# Interface substitutions in an antibody Fv designed against a YchJ-like protein

The starting design is an antibody Fv modelled against a largely helical surface of the YchJ-like middle NTF2-like domain-containing protein from Sphingobacterium.

Target sequence: MIKANDACPCCSGSAFSECCQLIHLSPAKAQTAEALMRARYSAFATADIDFLYNTYHPTTKRFQNKNSIRQWAMENKWMQLVILKSTIHTVEFEAHYLDANMEVQVHHEKSTFKKQGELWYYVDGH

Starting design: VH: QVQLVQSGAEVKKPGSSVKVSCKASGYSFIDSYWEWVRQAPGQGLEWMGIIAPKDGYTDYNQRFKGRVTITADESTSTAYMELSSLRSEDTAVYYCARADEEFSLIPELWGQGTLVTVSS VL: DIVMTQTPLSLSVTPGQPASISCRSSQSRPGQYGRRPLHWYLQKPGQSPQLLIYEASNRASGVPDRFSGSGSGTDFTLKISRVEAEDVGVYYCMQSVQSPLTFGQGTKLEIK

Here is the predicted structure of the unmutated complex.
């Protein structure tokens, strides 16, 4: 369980309450694609499934399965986020975690984001 | 247990349009996805498109090339599918189906079907 | 479009015997987070399609445990451990990886 004064799971060096928690409470506070990416990583670590689902861009949201997102978030222990590269619309990163078999895994992804109105949305990754 | 109730069978001439309705009850209409699938006599299933009333998103099978329009009326909890420029090959049973966020894009509840016959 | 190919297209089964239906997709596109967005439907004679299996292996509500699904990548299988008379109809696989959603051609199951 992540507490407000704990280090933010996104590895920014700030407290959760001063970092991703603010964005979980008010998505408009994510001012860049990277800020949204960090907030989404923290949402996996805190099992905030509604944040994850509702920050998908409308064009890809319908392909998402909330139950599957919940299972993946809860079955893994999230250890570290490493941002490799950020552009205006993309974030390349590694998510380091322990899977259900307690084996260390690294998820590498280049994620695409769009801003629509005042909100950033996650589109997809590869 | 609530069902999706579709409008009745229609006979249409080539070149005309048909609009099939699908009334939902007992579900949050705005929070569901509404899909349309058709089945020509003796044939398989063909997905036509989807509407997400909550955010207004629609997507269509490009095979229909703009002949299909899917709409929703929240006040009546009714989804509609309109197919224009009808041809004899559009003769089929048209199904509406519901999917929710937990299953996304997986039709789980189907209407009874509406037969549309296109003949001169 | 992703093409879904079912085999066989027709089955005739003695009651109590097992049945197996294969579904192959033209592309391997696993969903995010380990998802397998491949589903199975049964259309009984004169009825609308009904969901049997979702996400490759999960039985829909009310579906007997004699139905099971498996597979990954491009190859998926629906199995019925002991066929009963009520199982007659046409079975379809369907992918929800990308638009348009596409169904297999169907497999008609009949009782001998």
């Amino acid at each position: 369980m992540i507490k407000a004064n704990d280090a933010c799971p996104c590895c920014s060096g700030s407290a959760f309450s001063e970092c991703c928690q603010l964005i979980h409470l008010s998505p408009a506070k994510a001012q860049t694609a990277e800020a949204l990416m960090r907030a989404r990583y923290s949402a996996f670590a805190t099992a905030d499934i509604d944040f994850l689902y509702n920050t998908y861009h409308p064009t890809t949201k319908r392909f998402q399965n909330k139950n599957s997102i919940r299972q993946w978030a809860m079955e893994n222990k999230w250890m570290q986020l490493v941002i490799l590269k950020s552009t205006i619309h993309t974030v390349e990163f590694e998510a380091h975690y322990l899977d259900a078999n307690m084996e260390v895994q690294v998820h590498h992804e280049k994620s695409t984001f769009k801003k629509q109105g005042e909100l950033w949305y996650y589109v997809d990754g590869h | 247990q609530v069902q999706l109730v579709q409008s009745g069978a229609e006979v249409k001439k080539p070149g005309s349009s048909v609009k099939v309705s699908c009334k939902a009850s007992g579900y949050s209409f705005i929070d569901s996805y509404w899909e349309w699938v058709r089945q020509a006599p003796g044939q398989g299933l063909e997905w036509m498109g989807i509407i997400a009333p909550k955010d207004g998103y629609t997507d269509y099978n490009q095979r229909f090339k703009g002949r299909v329009t899917i709409t929703a009326d929240e006040s009546t909890s009714t989804a509609y599918m309109e197919l224009s420029s009808l041809r004899s090959e559009d003769t089929a049973v048209y199904y509406c189906a519901r999917a929710d966020e937990e299953f996304s894009l997986i039709p789980e509840l189907w209407g009874q079907g509406t037969l549309v016959t296109v003949s001169s | 479009d992703i093409v879904m190919t079912q085999t066989p297209l027709s089955l005739s089964v003695t009651p109590g015997q097992p049945a197996s239906i294969s579904c192959r997709s033209s592309q391997s596109r696993p969903g995010q987070y380990g998802r397998r967005p491949l589903h199975w439907y049964l259309q009984k004679p004169g009825q609308s399609p009904q969901l049997l299996i979702y996400e490759a292996s999960n039985r829909a509500s009310g579906v007997p445990d004699r139905f099971s699904g498996s597979g990954s990548g491009t190859d998926f299988t629906l199995k019925i451990s002991r066929v009963e008379a009520e199982d007659v109809g046409v079975y379809y696989c369907m992918q929800s990886v990308q638009s348009p959603l596409t169904f297999g051609q169907g497999t008609k199951l009949e009782i001998k």

Numbering is sequential along each chain; H: and L: mark the antibody's heavy and light chains, and target residues carry no prefix. All structures are predicted, and each effect reflects a computed assessment of the interface rather than a measurement.

H:Y33, H:Y57 and H:L105 gather around R62. In CDR-H3, H:E101 and H:E102 follow the target backbone from N65 to N67 and form salt bridges with K66 and R70, respectively. From CDR-L1, L:Y33 rests against F44, I69 and W72, while L:Q32 hydrogen-bonds to Y56 and Y122. Each variant is compared with the parent sequence, meaning the best design up to that point.

## H:Y33G and H:F103G

Replacing both H:Y33 and H:F103 with glycine is predicted to diminish binding. H:Y33 hydrogen-bonds to Y53 and lies against R62, whereas H:F103 only grazes N65. The variant cannot be placed reliably on the target. Lost packing and greater loop flexibility are plausible causes, but the substitutions cannot be judged separately.

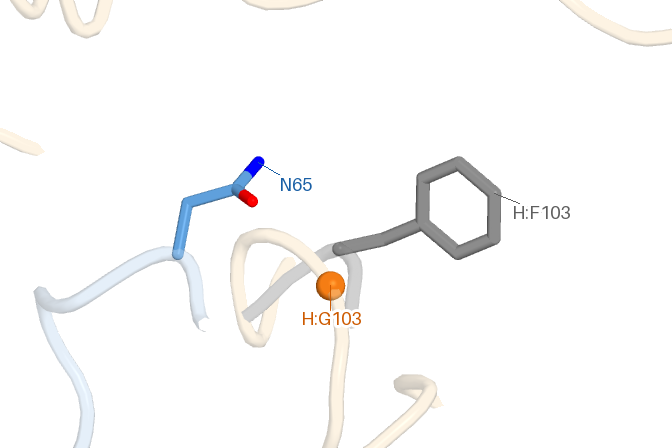
H:F103G near N65, with the old side chain in gray, the new residue in orange and the target in blue. These views use one predicted model apiece and draw its polar contacts as dashes; the text follows the consensus of the predictions, so the two can differ.

## H:E101D

With H:E101D, computed binding goes down. The glutamate lies along Y53 and K66, engaging K66 through both a salt bridge and a main-chain hydrogen bond. Aspartate keeps the charge but yields no dependable pose, suggesting that reach matters too.

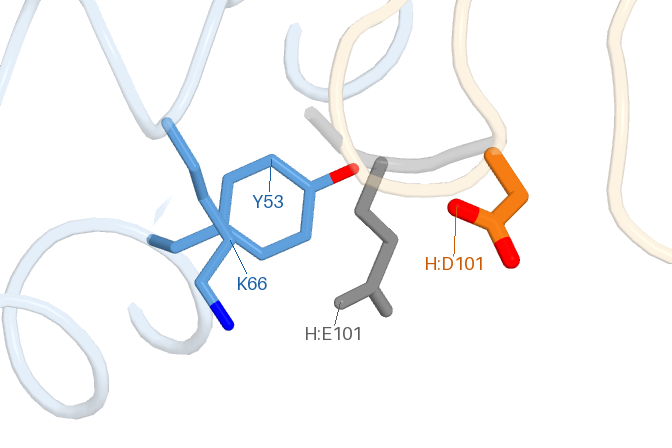
H:E101D beside Y53 and K66.

## L:Y33K

The L:Y33K variant ranks worse. Tyrosine covers the hydrophobic patch of F44, I69 and W72 and hydrogen-bonds to Y56. The placement of lysine is uncertain, but a flexible, charged chain probably makes a poor partner for this surface.

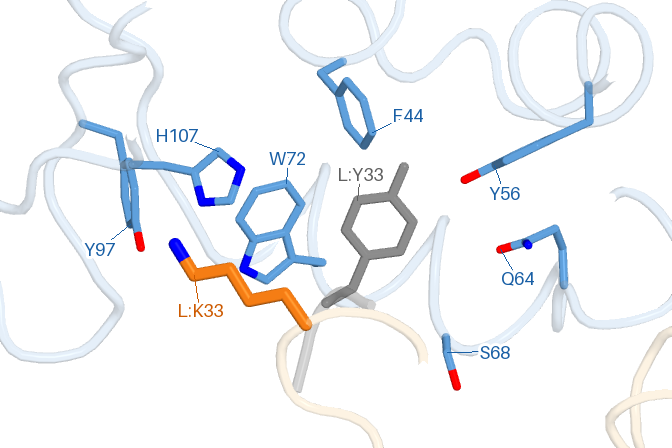
L:Y33K, superimposed on the parent pose, near F44, Y56 and W72.

## L:Y33Q

L:Y33Q is computed to be unfavorable. Glutamine is neutral and could in principle hydrogen-bond to Y56, yet no convincing complex emerges. Charge alone is therefore unlikely to explain the lysine result.

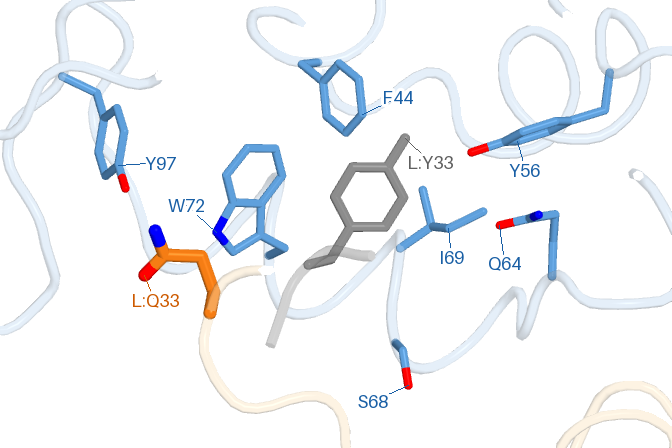
L:Y33Q, superimposed on the parent pose, among F44, Y56, I69 and W72.

## L:Y33T

The L:Y33T variant is predicted to bind worse. Its pose is unresolved, but threonine is probably too short to reach both Y56 and the hydrophobic patch. Like lysine and glutamine, it lacks the aromatic ring, which is the simplest shared explanation.

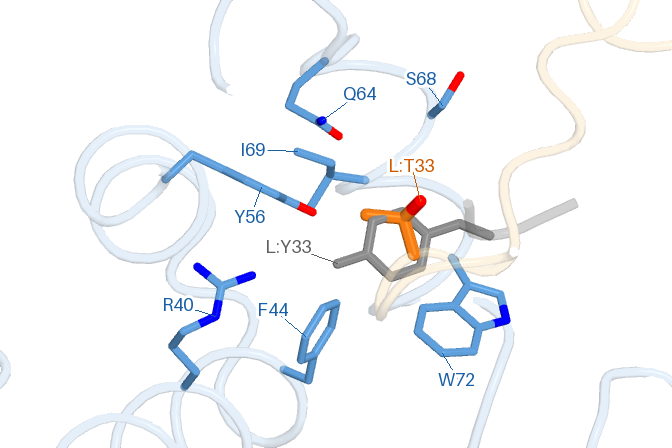
L:Y33T with nearby target residues including F44, Y56, I69 and W72.

## H:E102T and H:S104R

Computed binding goes down sharply when H:E102T is combined with H:S104R. In the parent sequence, H:E102 pairs with R70 and hydrogen-bonds to N65 and N67, while H:S104 bonds to the Q64 backbone. The variant has no trustworthy pose. Removing an acid and adding a bulky cation may both be costly beside R62, K66 and R70.

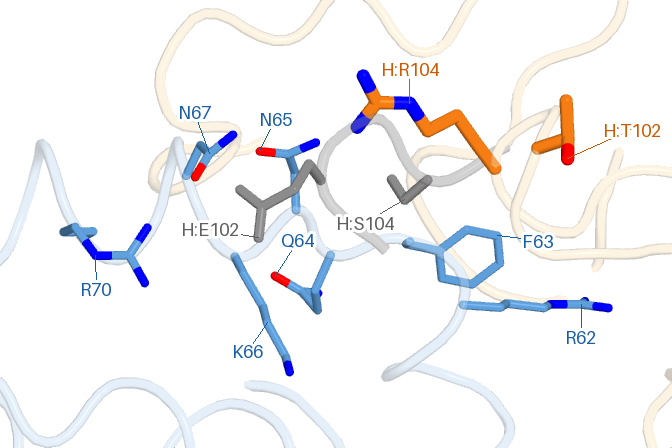
H:S104R and H:E102T along R62 to N67, with R70.

## H:F103Y and L:R36Q

Together, H:F103Y and L:R36Q are predicted to boost binding. Neither new residue touches the target consistently; beforehand, H:F103 only brushes N65 and L:R36 has no stable partner. Elsewhere, L:L101 gains contact with R62 and L:R35 leaves S68. These shifts do not clearly explain the gain, although less positive charge may suit this basic site. Both substitutions enter the parent sequence.

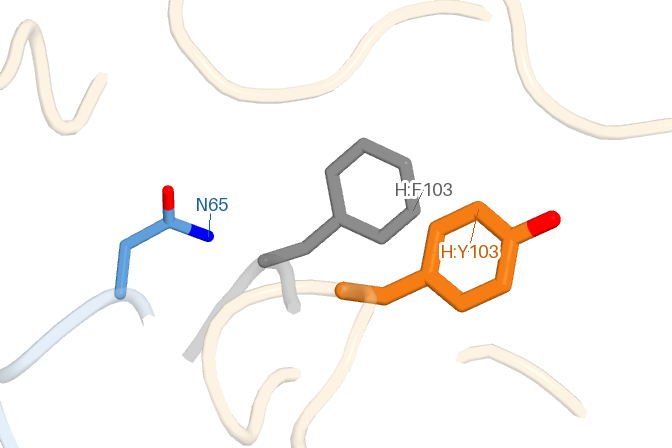
H:F103Y near N65.

## H:E101I

H:E101I ranks worse than the new parent sequence. Isoleucine retains the contact with Y53 but gives up the packing and salt bridge with K66. Taken with the aspartate result, this suggests that the position needs both length and negative charge.

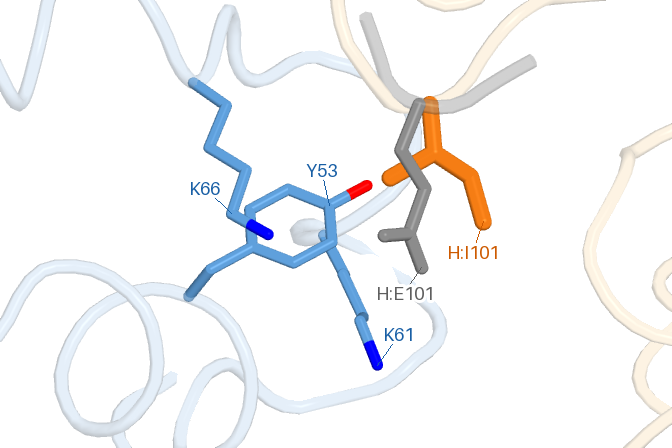
H:E101I with Y53, K61 and K66.

## L:S99I

L:S99I is predicted to diminish binding. Serine scarcely reaches F63, whereas isoleucine lies against both R62 and F63. Although further contacts appear elsewhere, H:L105 loses its backbone hydrogen bond to R62, and L:R35 and L:E55 disengage from N65. The added bulk may displace more useful interactions than it creates.

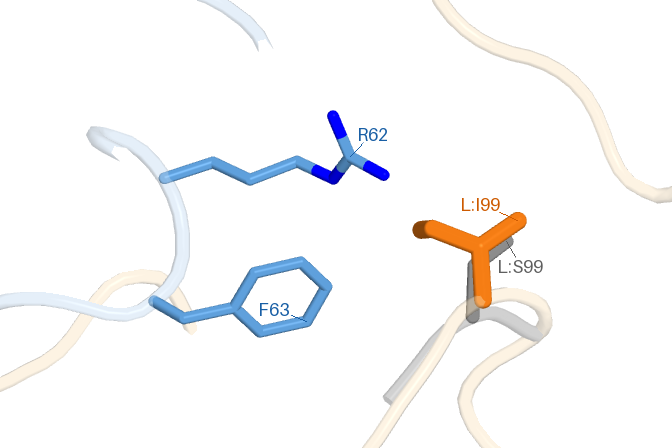
L:S99I beside R62 and F63.

## H:Y57I and H:E101R

The variant carrying H:Y57I and H:E101R is predicted to bind far worse. It removes a ring that covers P58, T59 and R62 and reverses the charge facing K66, leaving no reliable docking arrangement. Repulsion from K66 would fit the other results at H:E101, but the lost tyrosine may also contribute.

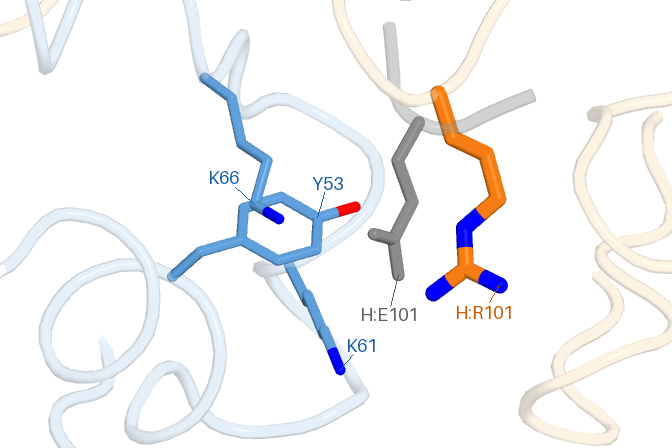
H:E101R near Y53, K61 and K66.

## H:A99G

With H:A99G, computed binding goes up. Neither residue makes a lasting target contact, so the effect appears indirect. H:Y33 gains a hydrogen bond to Y53, H:D55 a salt bridge with K61, and H:E101 a main-chain bond with K66, while H:S104, L:R35 and L:E55 lose interactions with N65. Glycine may let the base of CDR-H3 settle more comfortably. The substitution is carried forward.

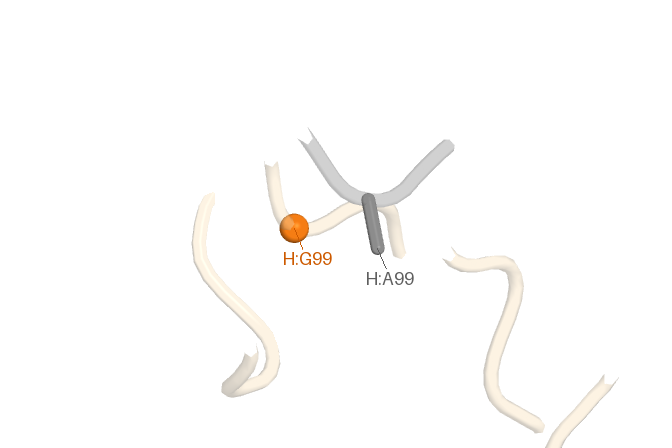
H:A99G, with no target residue close enough to be drawn.

## H:L105D

H:L105D is computed to be strongly favorable and joins the parent sequence. Aspartate gives up leucine's packing against R62 but keeps the backbone hydrogen bond to it, and now contacts F63 and Q64 and hydrogen-bonds to N65. In addition, H:E102 settles against K66 and L:R29 forms a salt bridge with D124. A short, acidic hydrogen-bond acceptor seems to match this polar turn and its basic flanks better than leucine does.

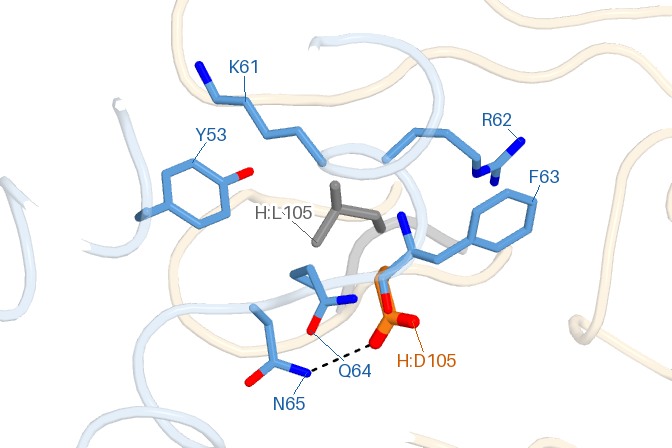
H:L105D with Y53 and the segment from K61 to N65.

## H:E102L

H:E102L leaves computed binding essentially unchanged. Leucine loses the salt bridge with R70 but preserves the packing against K66 and the main-chain hydrogen bonds with K66 and N67. Backbone pairing thus appears more important here than charge. The parent sequence keeps its glutamate.

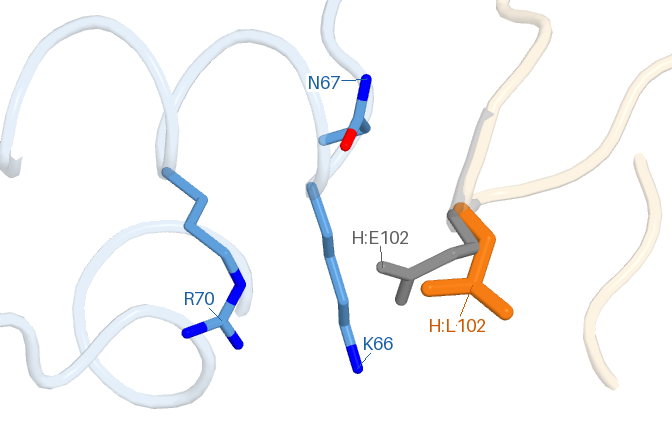
H:E102L beside K66, N67 and R70.

## H:S104P and H:D105T

The combination of H:S104P and H:D105T ranks far worse. Proline touches R62, Q64 and N65, where serine only skims N65. Threonine rests against R62 but lacks aspartate's hydrogen bonds and its contacts with F63 and Q64. The salt bridges from H:E35 to R62 and from L:R29 to D124 also disappear, as does the main-chain bond from H:E102 to N67. A constrained loop, the missing carboxylate or both could be responsible.

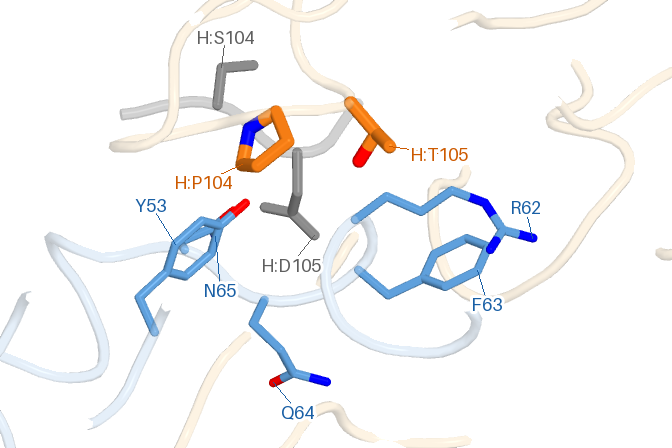
H:D105T and H:S104P with Y53 and R62 to N65.

## H:I50E

H:I50E is predicted to diminish binding greatly. Glutamate keeps isoleucine's contact with R62 and even adds a salt bridge to it, while L:R29 loses its pairing with D124. The contacts alone do not account for so large a decline. Because H:E35 already pairs with R62, another acid may bring more repulsion and desolvation cost than benefit.

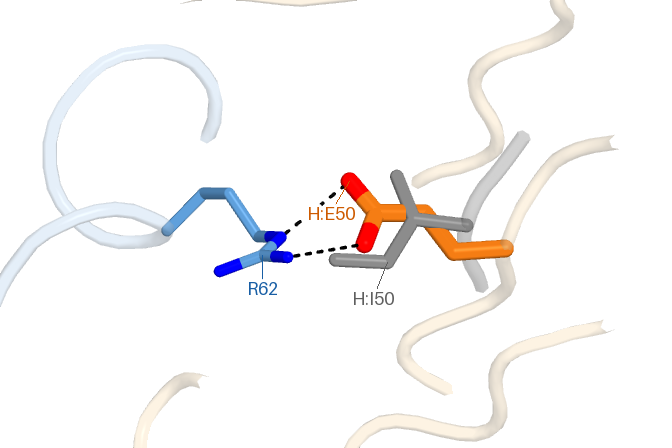
H:I50E next to R62.

## H:Y33S

Computed binding goes down with H:Y33S. Serine maintains neither the hydrogen bond to Y53 nor the packing against R62. H:S104 picks up bonds to Y53 and the Q64 backbone, but H:E102 loses its main-chain pairing with K66 and N67. The ring appears to help position the interface, consistent with the earlier variant containing H:Y33G.

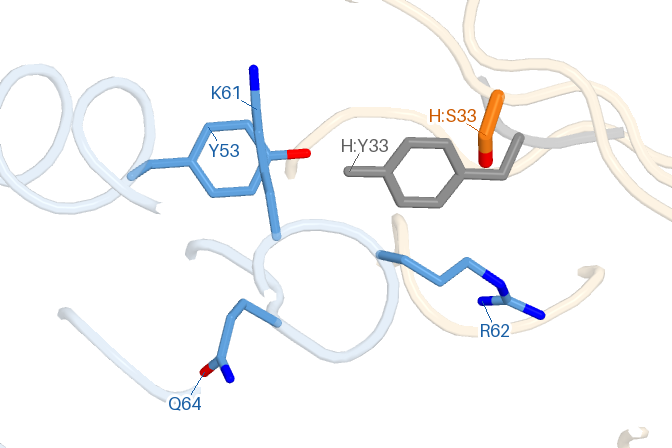
H:Y33S with Y53, K61, R62 and Q64.

## H:S104N

The H:S104N variant is predicted to bind worse. Asparagine, like serine, makes only marginal contact with N65. The H:Y103 backbone gains a hydrogen bond to N65, while the salt bridge from L:R29 to D124 is lost. Local contacts offer little explanation, although a preference for a small residue would also fit the arginine and proline variants.

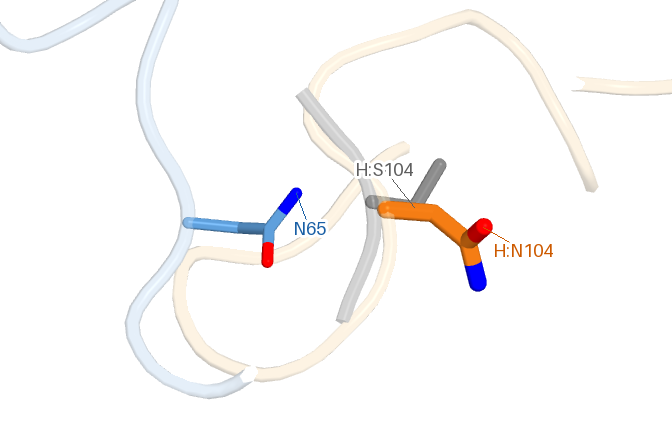
H:S104N near N65.

## The final design and what the predictions favor

The best design carries H:A99G, H:F103Y, H:L105D and L:R36Q. It ranks far better than the starting design, and its interface is predicted with confidence.

Final design: VH: QVQLVQSGAEVKKPGSSVKVSCKASGYSFIDSYWEWVRQAPGQGLEWMGIIAPKDGYTDYNQRFKGRVTITADESTSTAYMELSSLRSEDTAVYYCARGDEEYSDIPELWGQGTLVTVSS VL: DIVMTQTPLSLSVTPGQPASISCRSSQSRPGQYGRQPLHWYLQKPGQSPQLLIYEASNRASGVPDRFSGSGSGTDFTLKISRVEAEDVGVYYCMQSVQSPLTFGQGTKLEIK

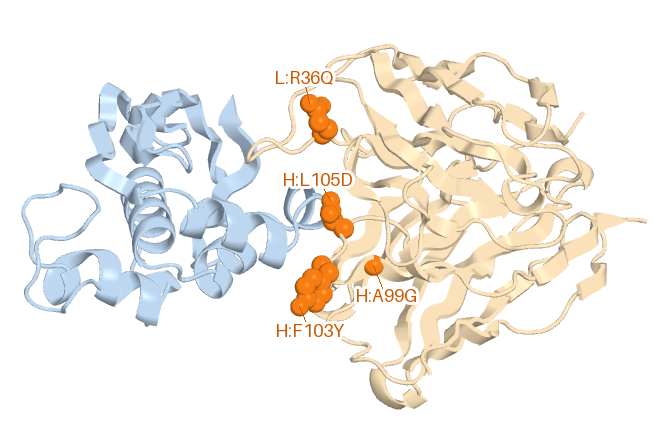
The final complex, with the target in pale blue, the binder in pale orange and side chains that differ from the start as orange spheres.

The predictions favor aromatic anchors on both chains: tyrosine at L:33 for F44, Y56, I69 and W72, and tyrosine at H:33 for Y53 and R62, with H:Y57 covering P58 and T59 alongside. Acidic residues meet the target's basic side chains, pairing H:E35 with R62, H:D55 with K61 and H:E101 with K66, where glutamate's full length seems necessary. In CDR-H3, the preferred residues are glycine at H:99, serine at H:104 and, most strikingly, aspartate at H:105. Position H:102 accepts glutamate or leucine, both of which preserve its backbone pairing. H:F103Y and L:R36Q are supported only as a pair.

The predictions disfavor removing the anchoring rings, shortening or neutralizing H:E101, enlarging H:S104 or L:S99, and replacing the hydrophobic H:I50 with another acid beside R62. At this site, an added contact or salt bridge does not by itself raise computed binding; its value appears to depend on how the surrounding interface accommodates it.